Scientist: A phenylalanine sits almost at the tip of this target's chain, in a loop ahead of leucine-rich helical stretches. The target is the N-terminal region of cytochrome c oxidase assembly protein PET191 from Cyclophyllidea: MFDSKYRGICEDQKVELLLCLLKSDCCQKLRKIPRDCLKEENFPRECTIARHNFDRCRAEIVSTPCTLFP

The binder is a nanobody, numbered sequentially rather than by an antibody scheme, and starts as: QVQLQESGGGLVQAGESLRLSCAASGGTSSISAMGWFRQAPGKEREFVASIFWKYGITYAMDFVKGRFTISRDNSKNTLYLQMNSLKPEDTAVYYCAADKEVFLAGSGGDADYWGQGTQVTVSS

Predicted starting complex, target first:
């Protein structure tokens, strides 16, 4: 039942970003949920690389030629 | 439509154990993560532990690490939270949650689907 069909785009980068947020003081000490820690006022600076990797993954999908088409 | 039903909450003494269960039903094929959140009176909801379906990776927050263990039974579509060495500070309503985007970008919330919650009360 918990069938992980092909997940959304960039799922590895999403998981890495989530884990970075969960390990940060935003989630560990302030006890905020990860979505709140993604907001700019709360974003942990140590997660900037993981966020950039996700953003880069998204950008690469937009720039991929028609080989991903149908 | 995913429906989540929690069970296993109750009143226990400090140091005792409880196991929470979350039975999932409906169209679960798009779910990428399931986990547990909790909300104590007067506090904001907080993340406790999660499992990510594709690789079976689990994560638990440091404030429960070593005491709480998350697991799943895929044949029953059921998520478990084994809570050991309970403390009064663990008193809260515990919510099962499921999400299509690993709890990062749900529509207006931190998860796409929520259970009704089950109360856990730990007395000293």
């Amino acid at each position: 039942m918990f069938d992980s069909k092909y997940r959304g785009i960039c799922e590895d980068q999403k998981v890495e970003l989530l884990l970075c947020l969960l390990k940060s003081d935003c989630c560990q000490k302030l006890r905020k949920i990860p979505r709140d820690c993604l907001k700019e006022e709360n974003f942990p600076r140590e997660c900037t690389i993981a966020r950039h990797n996700f953003d880069r993954c998204r950008a690469e999908i937009v720039s991929t030629p028609c080989t991903l088409f149908p | 439509q995913v429906q989540l039903q929690e069970s296993g909450g109750g009143l226990v003494q400090a140091g005792e154990s409880l196991r929470l269960s979350c039975a999932a039903s409906g169209g679960t094929s798009s779910i990428s993560a399931m986990g547990w959140f909790r909300q104590a009176p007067g506090k904001e909801r907080e993340f406790v532990a999660s499992i990510f379906w594709k690789y079976g990776i689990t994560y638990a927050m440091d404030f429960v690490k070593g005491r709480f263990t998350i697991s799943r039974d895929n044949s029953k579509n059921t998520l478990y939270l084994q809570m050991n060495s309970l403390k009064p500070e663990d008193t809260a309503v515990y919510y099962c949650a499921a999400d299509k985007e690993v709890f990062l970008a749900g529509s207006g919330g931190d998860a796409d689907y929520w259970g009704q919650g089950t109360q856990v009360t730990v007395s000293s």

Colleague: That residue is target Phe2, which meets the binder's CDR1 and CDR2 loops. All structures and outcomes here are computed predictions, not experimental measurements.

Scientist: The first trial combines G26R, F52T and L104F. Binder Gly26 grazes target Met1, Phe52 rests on target Leu18 and Leu19, and Leu104 on target Lys14, Leu18 and Leu38. What happens?

Colleague: Predicted affinity is lower, and no reliable binding arrangement emerges. Disturbed packing around target Leu18 is plausible, though no single substitution can be blamed.

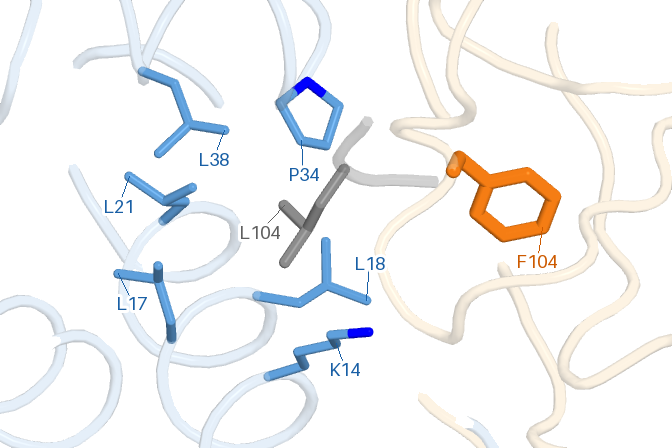
L104F is overlaid on the earlier pose near target Lys14, Leu18 and Leu38, with the old side chain gray, the new orange and target residues blue. Here and below, any dashes link polar atoms that lie close in one sampled model; only those that persist from model to model count as bonds in the text.

Scientist: What about S29R, where the serine skims target Met1, Asp3 and Ser4?

Colleague: Predicted affinity is essentially unchanged, so the parent sequence, our running best, stays. The arginine finds no lasting partner.

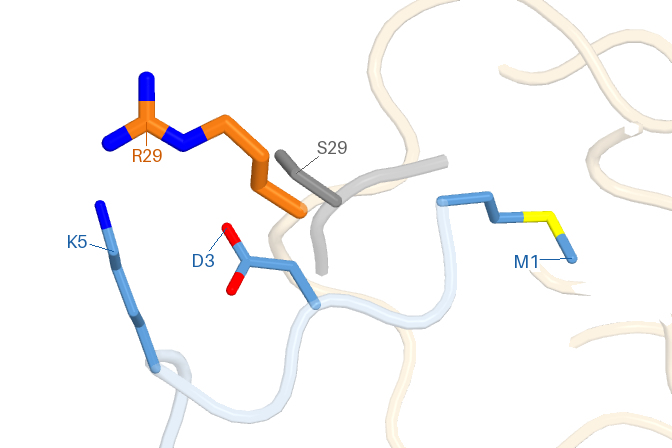
S29R appears with target Met1, Asp3 and Lys5.

Scientist: And W53R? That tryptophan lies against target Phe2.

Colleague: It is favored by the calculation and joins the parent sequence. Arginine keeps that contact, adds target Tyr6 and forms a salt bridge with target Glu11. Its long stem and charged tip probably suit aromatic rings beside an acid.

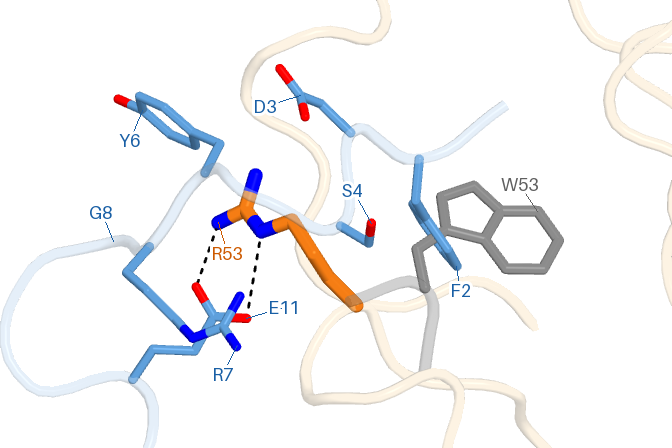
W53R appears with target Phe2, Tyr6 and Glu11.

Scientist: Next come S32A, E101D and L104P. The serine brushes target Phe2 and Glu11, the glutamate pairs with target Lys14, and the leucine meets target Lys14, Leu17, Leu18 and Leu38.

Colleague: The variant underperforms badly in silico and cannot be placed reliably. The shorter acid may miss the lysine, and proline may distort CDR3.

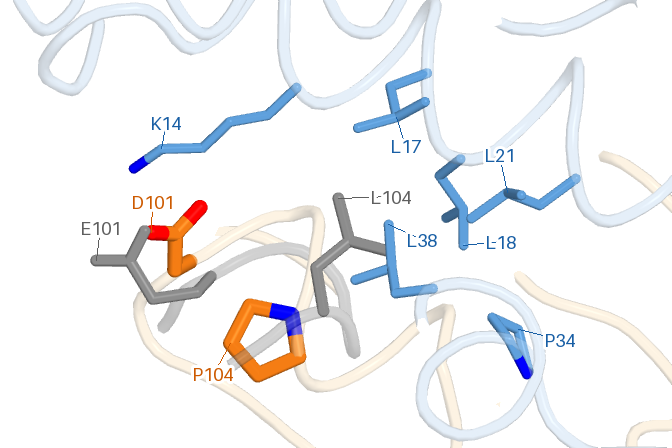
L104P and E101D are overlaid on the earlier pose near target Lys14 and Leu18.

Scientist: How about R53H, Y59N and D110E? The arginine holds target Phe2, Tyr6 and Glu11. The tyrosine lies along target Leu19, Leu22 and Lys23 and hydrogen-bonds to Gln28, while the aspartate touches target Ile33.

Colleague: Predicted affinity is far lower, with no dependable pose. Histidine and asparagine may be too short to span those patches.

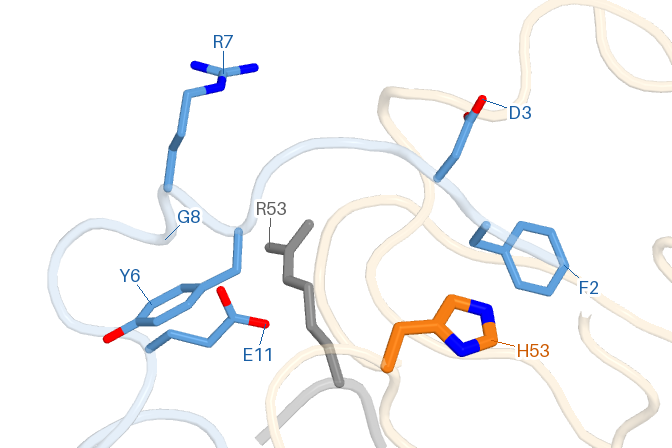
R53H appears with target Phe2, Tyr6 and Glu11.

Scientist: And T28I, S29Q and F52N? The threonine grazes target Met1, the serine grazes target Tyr6, and the phenylalanine covers target Leu18 and Leu19.

Colleague: The calculation strongly disfavors them and leaves the placement uncertain. A small polar amide is probably a poor partner for leucines.

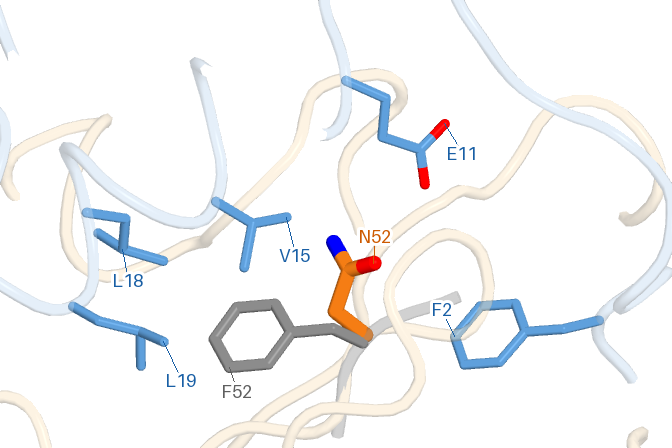
F52N is overlaid on the earlier pose near target Leu18 and Leu19.

Scientist: Take S29V, M34E and G106Y. The serine skims target Tyr6, the methionine contacts target Met1 and Phe2, and the glycine's backbone hydrogen-bonds to target Arg35.

Colleague: They are predicted to destabilize the complex. The binder shifts, its Val29 and Glu34 lack steady partners, and its Tyr106 meets target Phe2. A charge beside the target's hydrophobic tip may contribute.

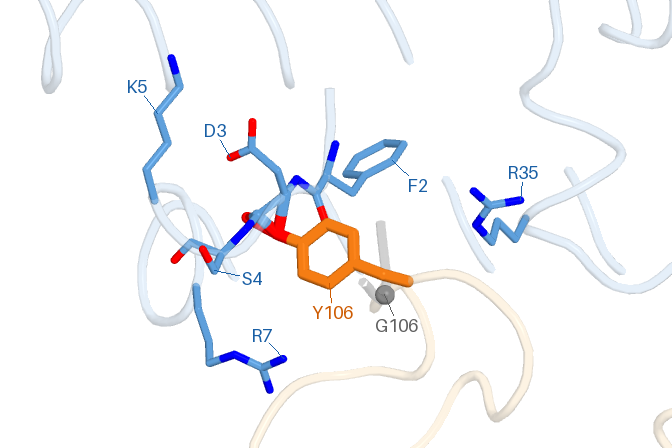
G106Y appears with target Phe2 and Arg35.

Scientist: What of S32D, K54R and D110A? The serine brushes target Phe2 and Glu11, the lysine touches target Asp12 and Val15 and pairs with Glu16, and the aspartate meets target Ile33.

Colleague: Predicted affinity is higher, and all three enter the parent sequence. Binder Asp32 forms a salt bridge with target Lys14, Arg54 forms one with target Asp12, and Ala110 keeps target Ile33. Better charge matching seems likely, but the credit cannot be divided.

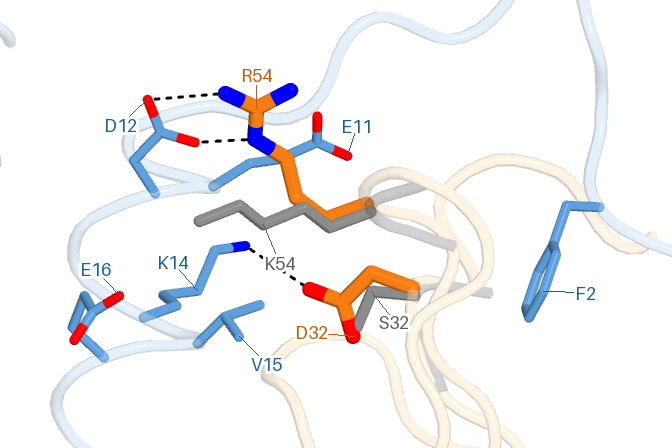
K54R and S32D appear with target Asp12, Lys14 and Val15.

Scientist: And F103L alone? That phenylalanine only skirts target Pro34 and Arg35.

Colleague: It is strongly disfavored by the calculation. The leucine grazes target Leu18, and binder Glu101 loses its salt bridge to target Lys14. The ring's own contacts don't explain this; perhaps it supports the shape of CDR3.

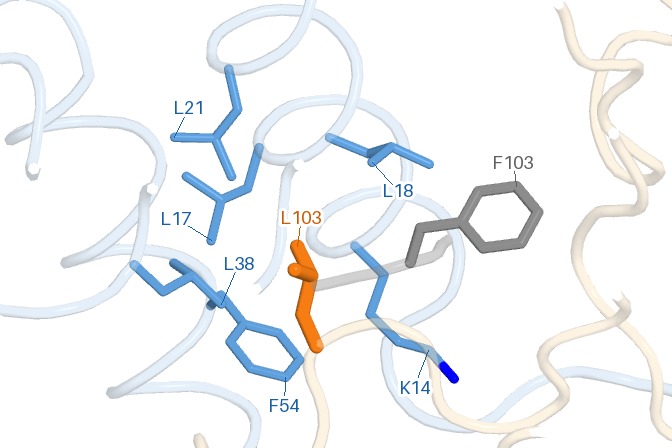
F103L appears near target Lys14 and Leu18, with the old binder overlaid on the new pose.

Scientist: Consider I57V, K100F and G109R. The isoleucine brushes target Val15, the lysine brushes target Lys14, and the glycine's backbone bonds to target Arg35.

Colleague: Predicted affinity is much lower. The binder moves, and none of the new side chains holds the target. Bulkier residues may reshape CDR3.

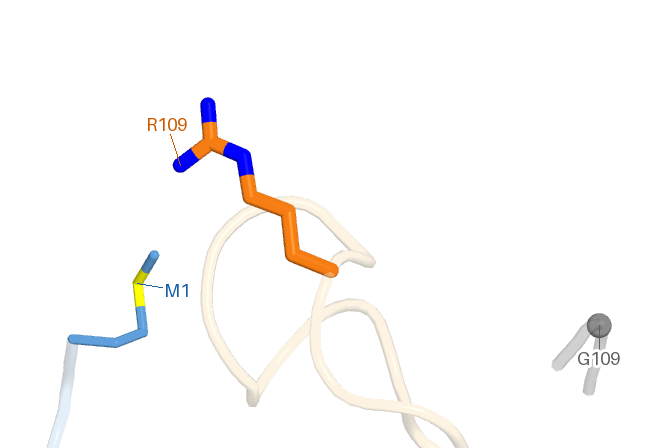
G109R appears with target Met1, with the old binder overlaid on the new pose.

Scientist: What about I31L, L104E and G109D? The isoleucine touches target Phe2, the leucine sits among target Leu17, Leu18 and Leu38, and the glycine bonds to target Arg35.

Colleague: They are predicted to destabilize the complex greatly. In a shifted pose, binder Leu31 loses contact, both new acids bond to target Arg35 through their backbones, and Glu104 pairs with target Arg58. The leucine patch probably accommodates a charge poorly.

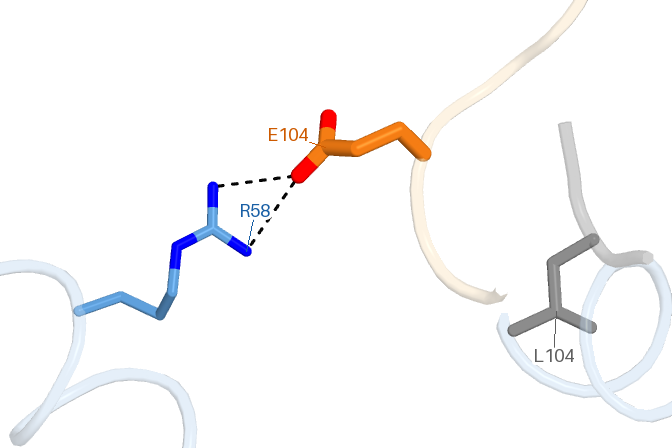
L104E appears with target Arg58, with the old binder overlaid on the new pose.

Scientist: And R53F? The arginine contacts target Phe2 and Tyr6, pairs with target Glu11, and hydrogen-bonds to the target backbone at Asp3 and Tyr6.

Colleague: It underperforms severely in silico. Phenylalanine retains only target Phe2, suggesting that arginine's polar interactions matter.

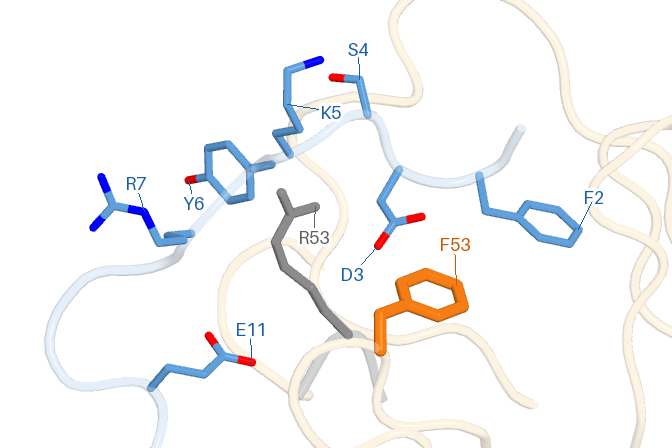
R53F appears with target Phe2, Tyr6 and Glu11.

Scientist: How does F52Y fare? The phenylalanine now rests on target Leu18.

Colleague: Predicted affinity is far lower, without a trustworthy pose. The added hydroxyl may be costly to bury against a hydrophobic surface.

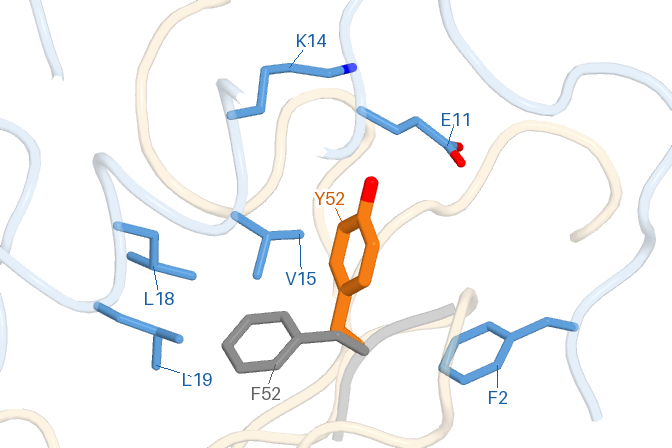
F52Y appears with target Val15, Leu18 and Leu19.

Scientist: Next are T28R, I51W and R53K. The threonine skims target Met1 and Asp3, the isoleucine touches target Phe2, and the arginine holds target Phe2, Asp3, Tyr6 and Glu11.

Colleague: The calculation heavily disfavors them. The binder shifts and all three positions disengage. Lysine may not reproduce arginine's hydrogen bonding, though tryptophan's bulk could also be responsible.

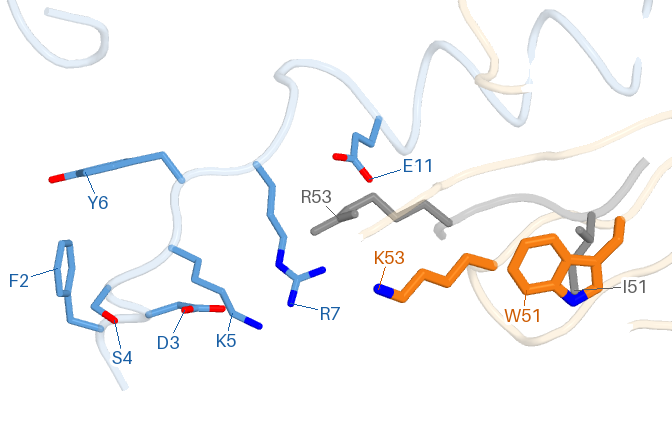
R53K and I51W appear with target Phe2, Tyr6 and Glu11.

Scientist: And S30T, F52P and R54K? The serine meets target Tyr6, the phenylalanine target Leu18, and the arginine target Asp12 and Val15.

Colleague: This set greatly underperforms in silico. The threonine only grazes target Tyr6, the proline meets target Val15, and the lysine still pairs with target Asp12. Binder Arg53 loses its salt bridge, perhaps because proline bends CDR2.

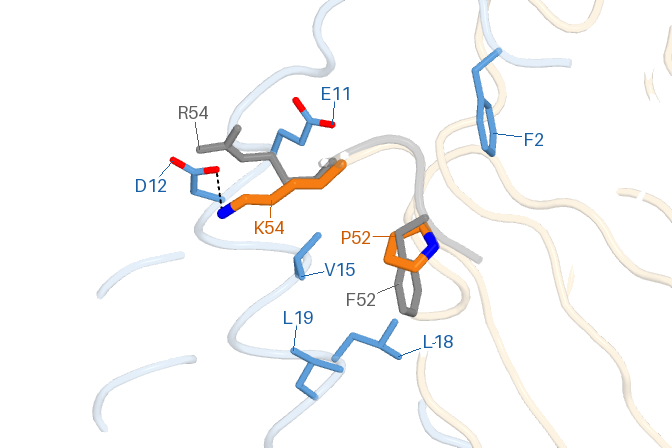
R54K and F52P appear with target Asp12, Val15 and Leu18.

Scientist: What about M34I, Y55R and G109V? The methionine contacts target Met1 and Phe2, the tyrosine has no regular partner, and the glycine bonds to target Arg35.

Colleague: The variant outperforms the parent sequence in silico and replaces it. Isoleucine and valine preserve the old contacts, and the arginine stays unpartnered. Binder Arg53 and Arg54 gain packing against target Glu11, and Glu101 against target Lys14, so the benefit may be indirect.

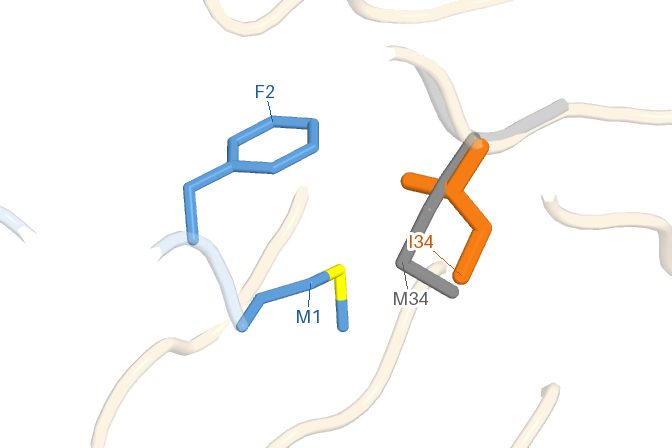
M34I appears with target Met1 and Phe2.

Scientist: What does F52Y do in this background, with the phenylalanine still on target Leu18?

Colleague: It is predicted to destabilize the complex markedly. Tyrosine reaches target Leu18 and Leu22, but binder Arg53 and Arg54 lose contacts. Fitting the hydroxyl may displace those neighbors.

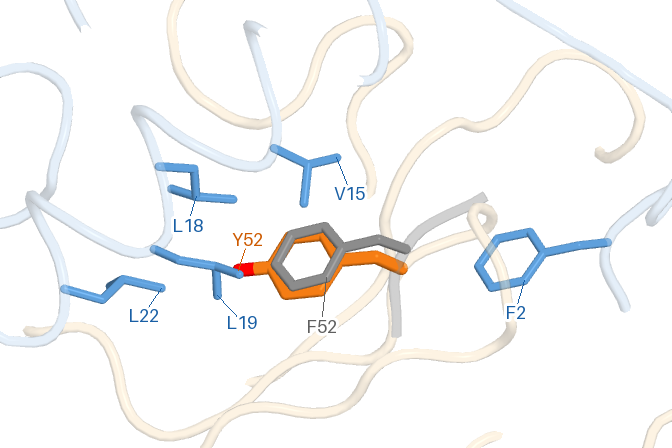
F52Y appears with target Leu18 and Leu22.

Scientist: Take S29T, R53G and Y59K. The serine touches target Asp3, the arginine target Phe2, Asp3, Tyr6 and Glu11, and the tyrosine target Leu19, Leu22, Lys23 and Gln28.

Colleague: Predicted affinity is much lower. The pose changes, the threonine and glycine make only glancing contact, and the lysine keeps just the leucines. Losing the arginine's and tyrosine's hydrogen bonds probably contributes.

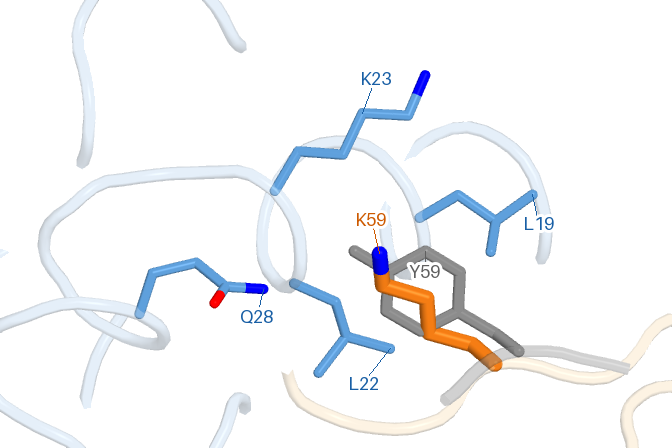
Y59K appears with target Leu19, Leu22, Lys23 and Gln28.

Scientist: And F52Y, R54K and A110D? The phenylalanine meets target Leu18, the arginine target Glu11, Asp12 and Val15, and the alanine target Ile33.

Colleague: They are strongly disfavored by the calculation. Tyrosine keeps target Leu18, lysine pairs with target Asp12 but leaves Val15, and aspartate merely brushes target Arg35. Given its effect alone, F52Y could be enough to explain this.

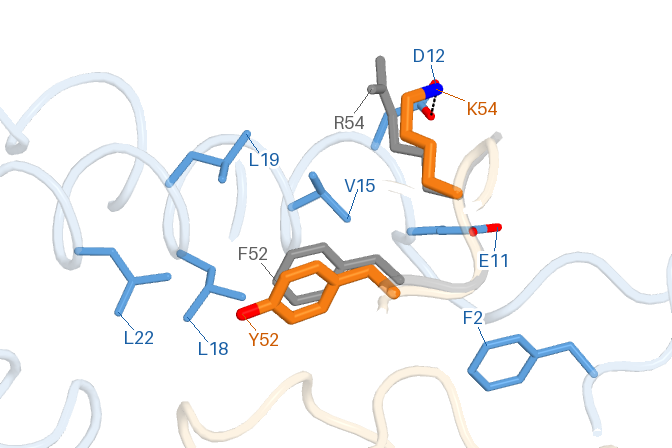
R54K and F52Y appear with target Asp12, Val15 and Leu18.

Scientist: Which design is best overall?

Colleague: The one carrying S32D, M34I, W53R, K54R, Y55R, G109V and D110A. Its interface is confidently modelled, and its predicted affinity is far higher than at the start: QVQLQESGGGLVQAGESLRLSCAASGGTSSIDAIGWFRQAPGKEREFVASIFRRRGITYAMDFVKGRFTISRDNSKNTLYLQMNSLKPEDTAVYYCAADKEVFLAGSGVAADYWGQGTQVTVSS

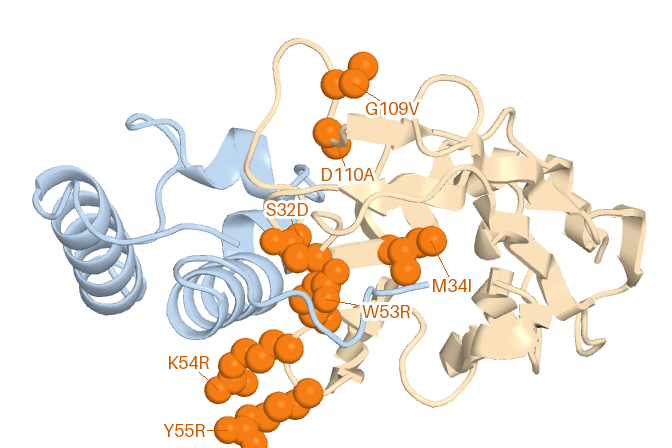
The final complex shows the target in pale blue and the binder in pale orange, with side chains that differ from the start as orange spheres.

Scientist: So what does this target want from a binder?

Colleague: The predictions favor arginine at binder position 53, spanning target Phe2, Tyr6 and Glu11 while hydrogen-bonding to the target backbone. That is the only gain traced to a single substitution. The favored design also matches charges, with binder Arg54 facing target Asp12, binder Asp32 and Glu101 facing target Lys14, and binder Glu46 facing target Arg31.

Elsewhere they favor hydrophobic cover: binder Ile31 and Ile34 around target Phe2, binder Phe52 and Leu104 around target Leu18, and binder Tyr59 across target Leu19 and Leu22, with a hydrogen bond to Gln28. The CDR3 backbone holds target Arg35.

The clearest things to avoid are tyrosine at binder position 52, phenylalanine at 53 and leucine at 103. Less certainly, since these come in combinations, the predictions disfavor other replacements of binder Phe52 or Arg53, losing Tyr59, and placing charges or prolines against the target's hydrophobic patches.